Target, a stress-response A/B barrel domain-containing protein from Rhodotorula: MPPVYRVILVQYKADLDSEAKERIARGYLALAEQCKRDGQSYFTVGGGANISQEGLSGTTEQAFVVTFPSREDLDYFIRHDPVRAKYKEQIMPSFEELRVADFEENVFG

Starting binder, a nanobody: QVQLQESGGGLVQPGGSLRLSCAASGTDVGINPMGWYRQAPGKERELVASIALEDLKNYAESVEGRFTISRDNVKNTLYLQMNSLKPEDTAMYYCRDYFTDSWGQGTQVTVSS

The two are predicted to dock like this:
């Protein structure tokens, strides 16, 4: 089974300062240790500030990549994980725009 | 310079209680995402409890209902109240600040008769 990725591109509301943006990001990274499925961690996550230099990023300020072993784990993350759901509810008001793509590794069709 | 100093560990009988403290300097415990971890001999370090934005709290299944995470913004201190302690709670307990990616030195909790 190929791994599954979620890519998240973030633009924050204009009134958030840089420390607030970083605090939200660090809390998101911590979900990899806080979220459990059947008592075990089931995804990894990395992220960072957008450092692109080719003018192709639009308004993206930060990006994250979440890696799941399976589609079933991604579905659990989206629909059933209570820790992720609570955190998402807390941080959603801070975003001006989110863009998300979910895909299986090397599957284009 | 961030410093996290745990205290409040000790020897306690099963069913007993302890309150761990994590005093901080150079960081703001009141607003940063924070956590308590533990490591028993021969085991991996594991998350016990965490606290995030607006006091959103999460607990490991093994401690839920028995442990409570909290913080005091005036004293800049994170707490872990541990009730109904069991021998399997024996471990070195660590405080973590996720914002600064900092750890304390740990405090030992030993639960035995």
């Amino acid at each position: 089974m190929p791994p599954v990725y979620r890519v998240i591109l973030v633009q924050y509301k204009a009134d958030l300062d840089s420390e607030a943006k970083e605090r939200i990001a660090r809390g998101y990274l911590a979900l990899a240790e806080q979220c459990k499925r059947d008592g075990q961690s089931y995804f990894t996550v990395g992220g960072g500030a957008n450092i692109s230099q080719e003018g192709l990023s639009g308004t993206t300020e930060q990006a994250f990549v979440v890696t799941f072993p399976s589609r079933e784990d991604l579905d659990y993350f989206i629909r059933h994980d209570p820790v992720r759901a609570k955190y998402k509810e807390q941080i959603m008001p801070s975003f001006e725009e989110l863009r998300v793509a979910d895909f299986e590794e090397n599957v284009f069709g | 310079q961030v410093q996290l100093q745990e205290s409040g560990g000790g020897l306690v009988q099963p069913g007993g209680s302890l309150r761990l403290s994590c005093a901080a300097s150079g960081t703001d415990v009141g607003i940063n995402p924070m956590g308590w971890y533990r490591q028993a001999p021969g085991k991996e370090r594991e998350l016990v409890a965490s606290i995030a934005l607006e006091d959103l709290k999460n607990y490991a299944e093994s401690v839920e209902g028995r442990f409570t995470i909290s913080r005091d913004n005036v004293k800049n201190t994170l707490y872990l109240q541990m009730n109904s302690l069991k021998p399997e709670d024996t471990a070195m307990y660590y405080c973590r600040d996720y914002f600064t990616d900092s750890w304390g030195q740990g405090t030992q909790v030993t639960v035995s008769s």

The site is a helical surface spanning target residues E19 to Q34 and V83 to I91, with each chain numbered sequentially. The binder's CDR1 starts beside target R23, CDR2 reaches R23, Q34, V83, K86 and Y87, and CDR3 meets E22, R23, A30 and E33. All structures and outcomes here come from computation, not experiment. Every mutation is in the binder and is made on, and compared with, the best design so far.

## A52L

Which way does A52L shift predicted affinity? Upward. In CDR2, A52 makes no steady contact, whereas leucine lies against target Q34 and Y87, probably filling unused space. Binder Y98 also gains a hydrogen bond to Q34, though S50 and L53 give up some packing. A52L is carried forward.

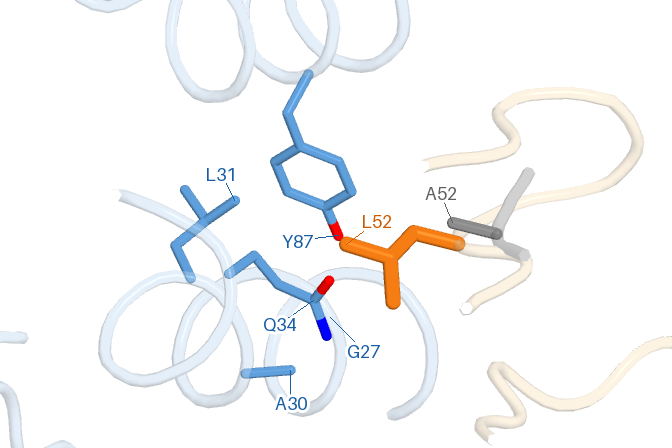
A52L near target Q34 and Y87, with the old side chain gray, the new one orange and target residues blue. Throughout, dashed lines are the polar contacts of just the one model drawn; the description keeps to bonds found in a majority of the models.

## P33I and L56G

Is there any binding benefit from P33I with L56G? None; the pair is a large predicted liability. P33 in CDR1 grazes target R23, R26 and G27, and L56 in CDR2 rests on K86 and Y87. The mutant cannot be placed reliably. Losing proline's rigidity or leucine's nonpolar surface could be responsible.

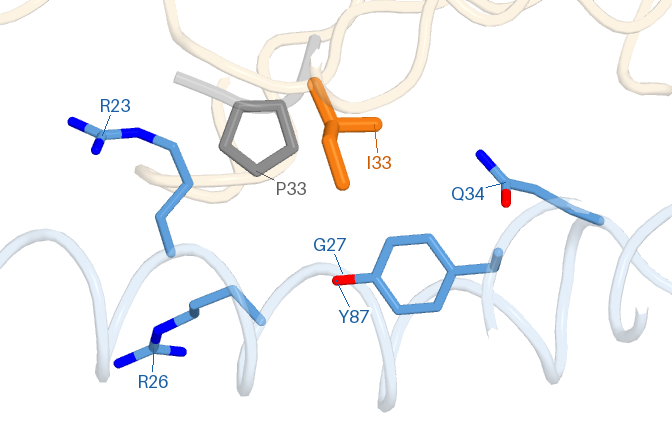
P33I near target R23, R26 and G27.

## I31D and L56I

Would a mutant with I31D and L56I bind less well? Yes, far less well in the prediction, with no dependable pose. Aspartate puts a charge where CDR1's I31 lies along target R23, while isoleucine reshapes the contact with K86 and Y87. Their effects cannot be separated.

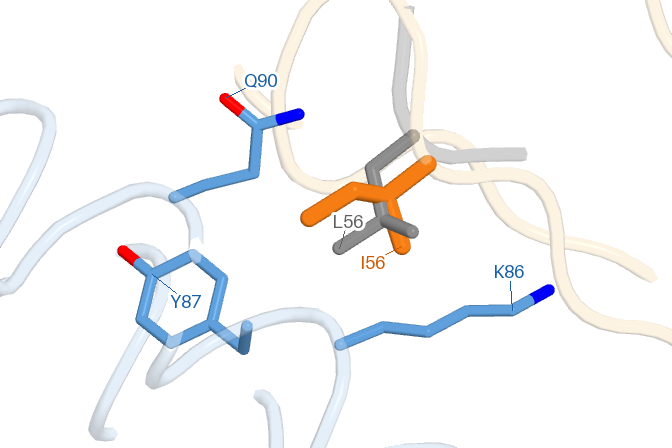
L56I near target K86, Y87 and Q90.

## L56E and Y98H

Does the binder bind better with L56E and Y98H? No, it is predicted to be far worse, and its placement becomes uncertain. Glutamate may suit target K86, but is less suited to covering Y87. In CDR3, histidine shortens the side chain that touches A30 and hydrogen-bonds to Q34. Either could be costly.

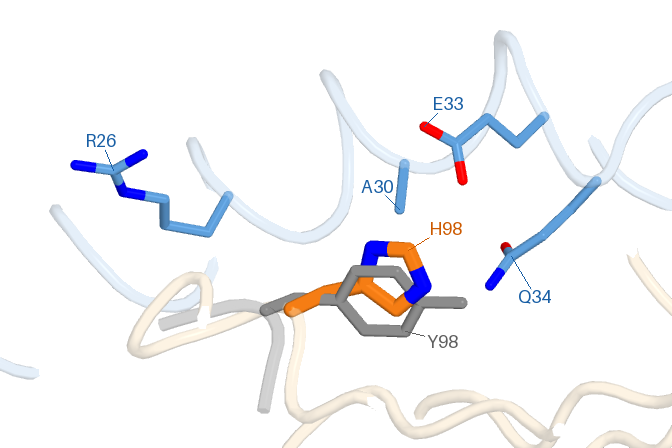
Y98H near target A30, E33 and Q34.

## S50N and L53E

Would S50N with L53E hurt binding? Yes, it is predicted to hurt badly, leaving no trustworthy pose. In CDR2, asparagine enlarges the serine that hydrogen-bonds to target Q34, and glutamate replaces a leucine against Y87. Crowding and a partly buried charge are both plausible causes.

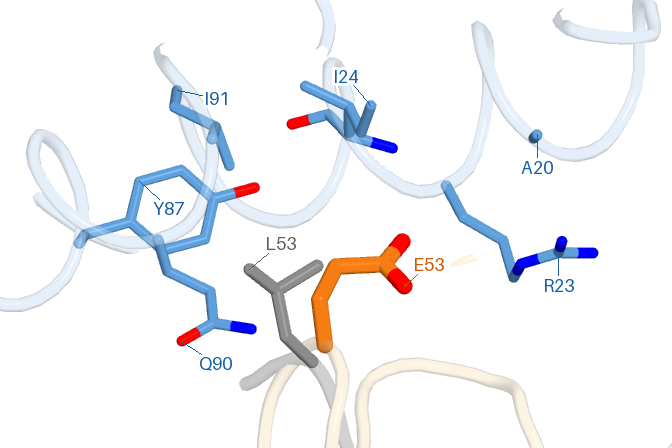
L53E near target R23, I24 and Y87.

## Y98F

In which direction does Y98F move computed affinity? Sharply downward, and the binder no longer docks convincingly. Tyrosine touches target A30 and hydrogen-bonds to Q34. Phenylalanine keeps the ring and lacks only the hydroxyl, which suggests that this polar group matters here.

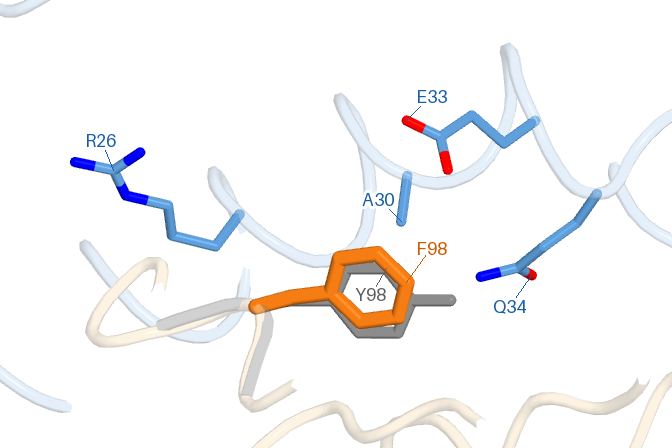
Y98F near target A30, E33 and Q34.

## L52K

Does L52K offer any benefit? No, it is a severe predicted liability, with no reliable placement. Leucine sits against target Q34 and Y87, where lysine's charge would probably lose water without finding a partner. With the gain from A52L, this points to a nonpolar preference.

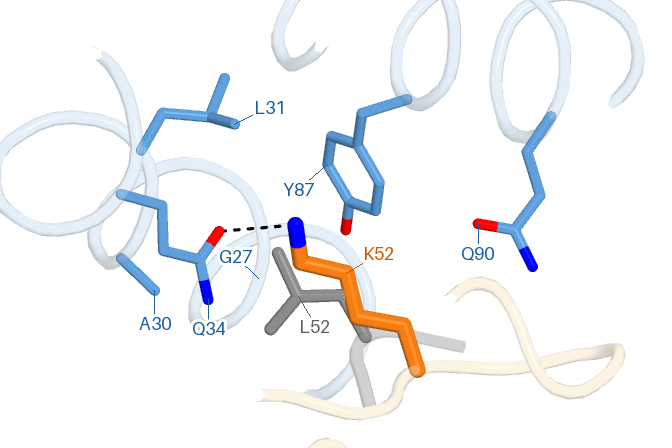
L52K near target L31, Q34 and Y87.

## E54P

Would the E54P mutant bind less well? No, it is predicted to bind better. Neither residue touches the target steadily, so contacts do not explain the gain. Proline may help hold CDR2 in a useful shape. E54P is kept.

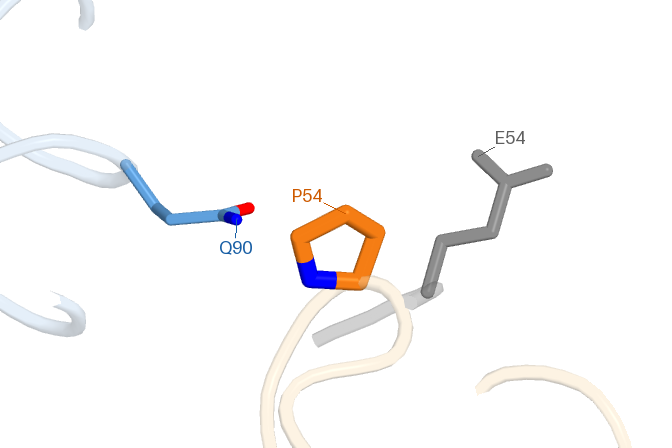
E54P near target Q90.

## L53V and Y98L

Is binding better with L53V and Y98L? No, the computed result is far worse. Valine meets target R23 instead of Y87, while L98 only skims A30 and E33 and loses the hydrogen bond to Q34. Binder Y37 also loses packing against E33. A new contact between binder F99 and target R26 apparently cannot compensate.

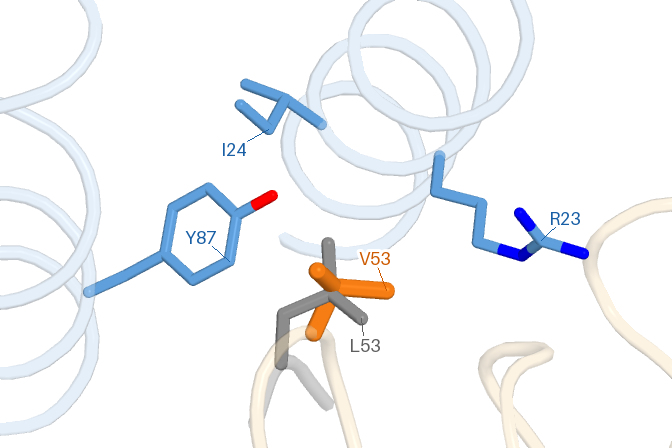
L53V near target R23, I24 and Y87.

## Y98D and F99P

Would Y98D with F99P harm binding? Yes, the predicted harm is large. Aspartate keeps the A30 contact and Q34 hydrogen bond, but proline gives up F99's contacts with target E19, E22 and R23, just brushing R26. CDR1 shifts toward R26, and binder R96 loses its salt bridge to E33. Keeping the Q34 bond is evidently not enough.

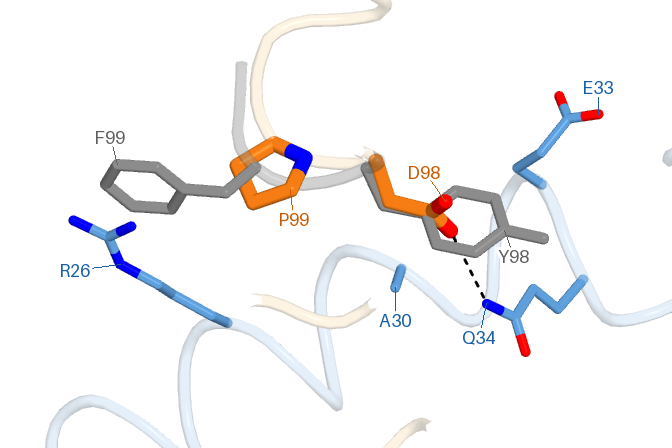
Y98D and F99P near target R26, A30, E33 and Q34, with the old binder overlaid on the new pose.

## L53I

Which way does L53I push affinity? Neither way; predicted affinity is about the same. Isoleucine preserves leucine's contact with target Y87 and adds Q90, so a similarly sized nonpolar side chain seems acceptable. Leucine stays.

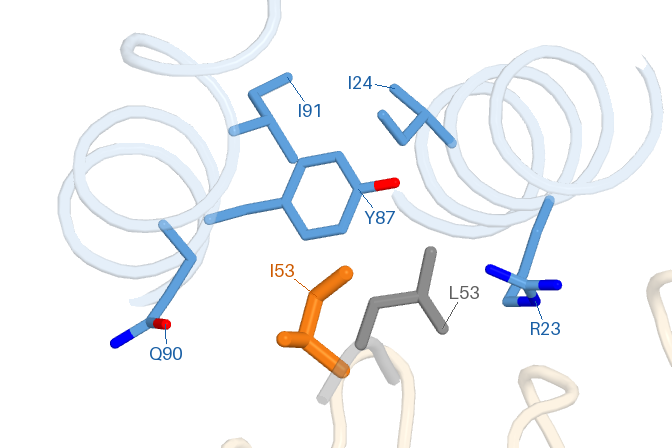
L53I near target Y87 and Q90.

## P33R

Is anything gained from P33R? No, it is a major predicted setback, and the pose becomes unreliable. Compact proline sits against target R23. A long, positive arginine would probably crowd the helix and be repelled by R23 and R26.

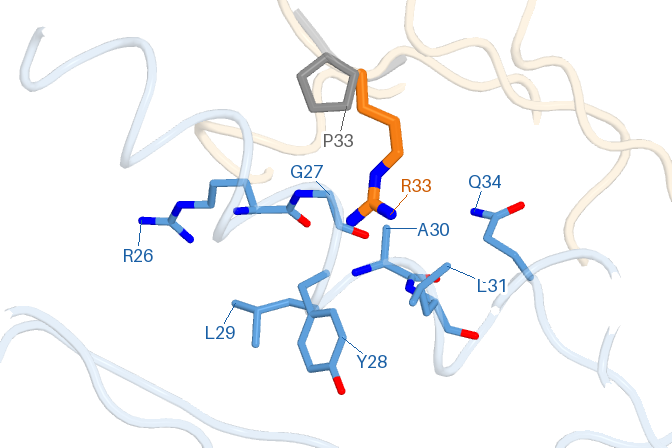
P33R near target R26, G27 and A30, with the mutant overlaid on the earlier pose.

## N32V and N58D

Would N32V with N58D weaken binding? Yes, greatly in the prediction, with no credible pose. Valine's side chain cannot make CDR1 N32's hydrogen bond to target R23, and aspartate brings a charge to CDR2's contact with nonpolar V83. Neither mutation is tested alone.

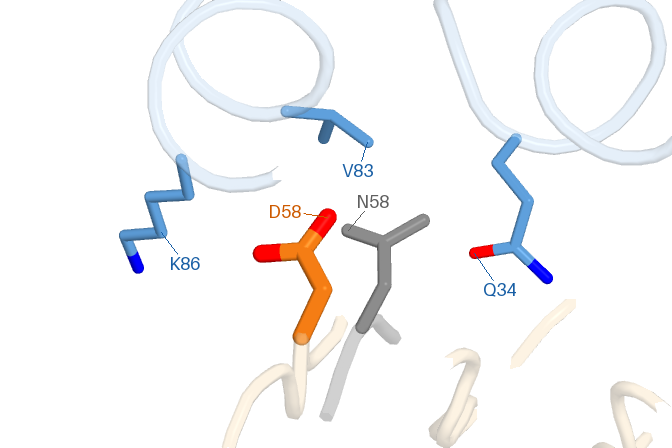
N58D near target Q34, V83 and K86.

## S50N and Y98L

Do S50N and Y98L improve binding? No, predicted binding is far worse. Asparagine still hydrogen-bonds to target Q34, whereas leucine keeps A30 but loses its bond to Q34. Binder L56 newly touches Q90 and N58 touches Q34, without rescuing the pair. The result fits a preference for tyrosine at 98, though S50N may contribute.

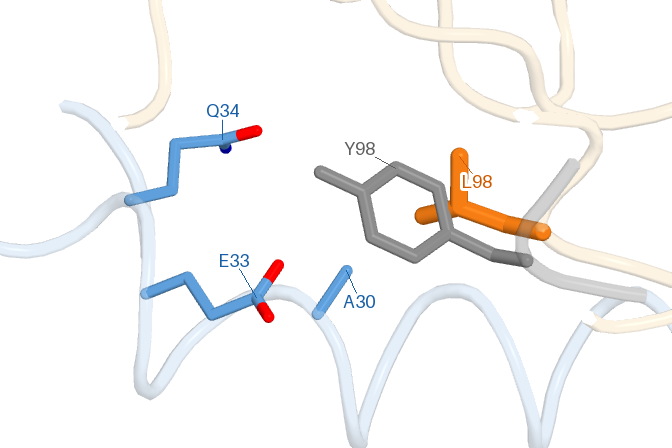
Y98L near target A30, E33 and Q34.

## R96K and F99W

Would R96K with F99W hurt? Yes, it is predicted to. In CDR3, lysine retains the salt bridge to target E33, and tryptophan retains E19, E22 and R23 while adding a backbone hydrogen bond to R26. These contacts leave the decline unexplained.

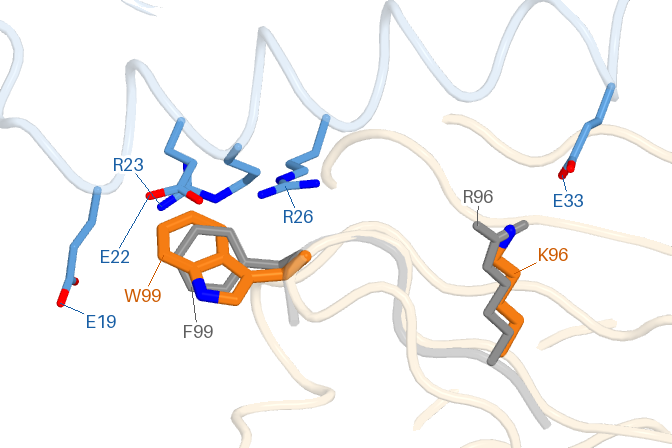
R96K and F99W near target E19, E22, R23, R26 and E33.

## I31L and L56V

Where do I31L and L56V take predicted affinity? Upward. L31 stays against target R23, and V56 keeps K86 and Y87 while adding Q90. Both remain nonpolar and may simply fit more closely, though neither can be credited alone. Both are carried forward.

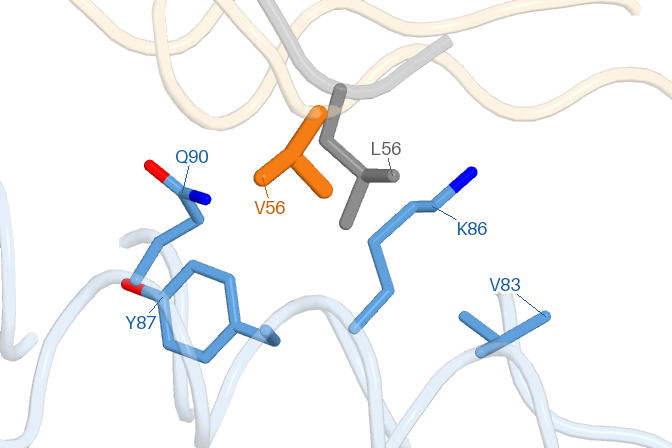
L56V near target K86, Y87 and Q90.

## K57I and F99Y

Is there a benefit from K57I with F99Y? Yes, a predicted one. In CDR2, position 57 keeps its backbone hydrogen bond to target K86 and sheds a positive charge that might repel it. Y99 lies against R26 and L29 instead of E19, E22 and R23.

Binder G30 gains a backbone hydrogen bond to R23 and binder L31 adds E22 and R26, while N32 and P33 release R23 and framework L47 leaves Q34. The gain may reflect this wider rearrangement. Both mutations are kept.

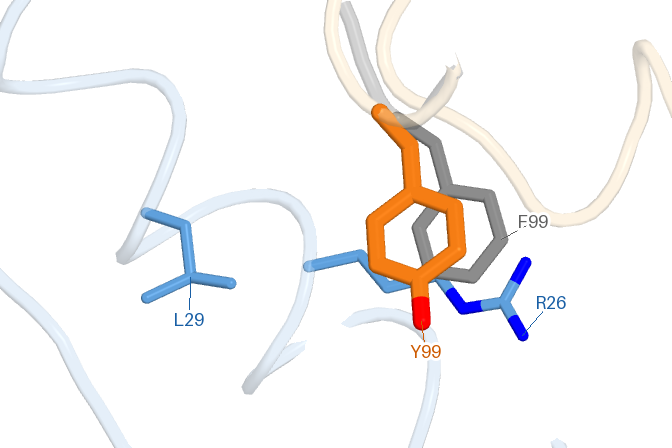
F99Y near target R26 and L29, with the old binder overlaid on the new pose.

## G30D and Y99D

Would the mutant with G30D and Y99D bind less well? Yes, far less well by prediction, with no settled placement. Aspartate may disturb the CDR1 glycine backbone that bonds to target R23, and at 99 it removes the ring against R26 and L29. Nearby arginines do not guarantee that acidic residues help.

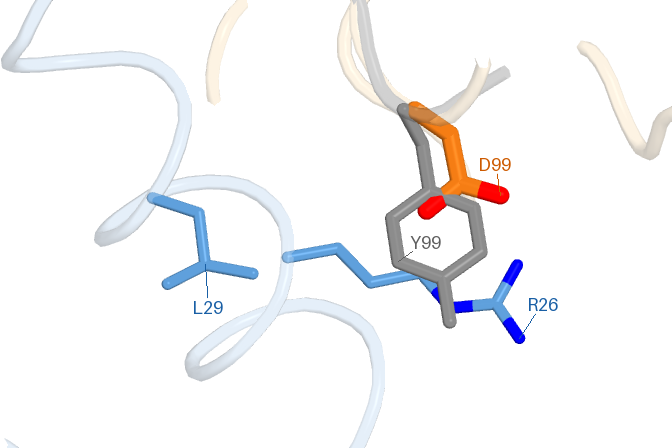
Y99D near target R26 and L29, with the mutant overlaid on the earlier pose.

## What the predictions favor

The best design overall carries I31L, A52L, E54P, L56V, K57I and F99Y. It has a confidently modelled interface and is predicted to bind far better than the start.

Final sequence: QVQLQESGGGLVQPGGSLRLSCAASGTDVGLNPMGWYRQAPGKERELVASILLPDVINYAESVEGRFTISRDNVKNTLYLQMNSLKPEDTAMYYCRDYYTDSWGQGTQVTVSS

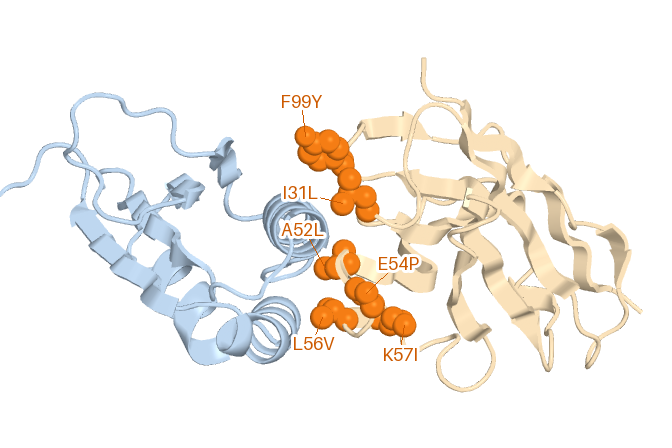
The final complex, with the target pale blue, the binder pale orange and changed side chains as orange spheres.

Around target Y87, the predictions favor nonpolar CDR2 side chains: leucine at 52, leucine or isoleucine at 53, and valine at 56 as tested with L31. P54 helps without steady contact, and I57 bonds to K86 through its backbone.

Target E33 and Q34 take polar partners. Binder R96 and Y37 engage E33, while S50 and Y98 hydrogen-bond to Q34. Tyrosine at 98 is especially worth keeping, since losing just its hydroxyl is very costly in the predictions.

Along target E22 to A30, the favored design uses G30's backbone, nonpolar L31, hydrogen-bonding N32, compact P33 and aromatic Y99. Binder D28 remains near the like charge of target E19, a possible weakness that is untested.

The clearest things to avoid are lysine at 52, arginine at 33 and phenylalanine at 98. Acidic replacements at contact positions also fare poorly, though each comes with a second mutation that may share the blame.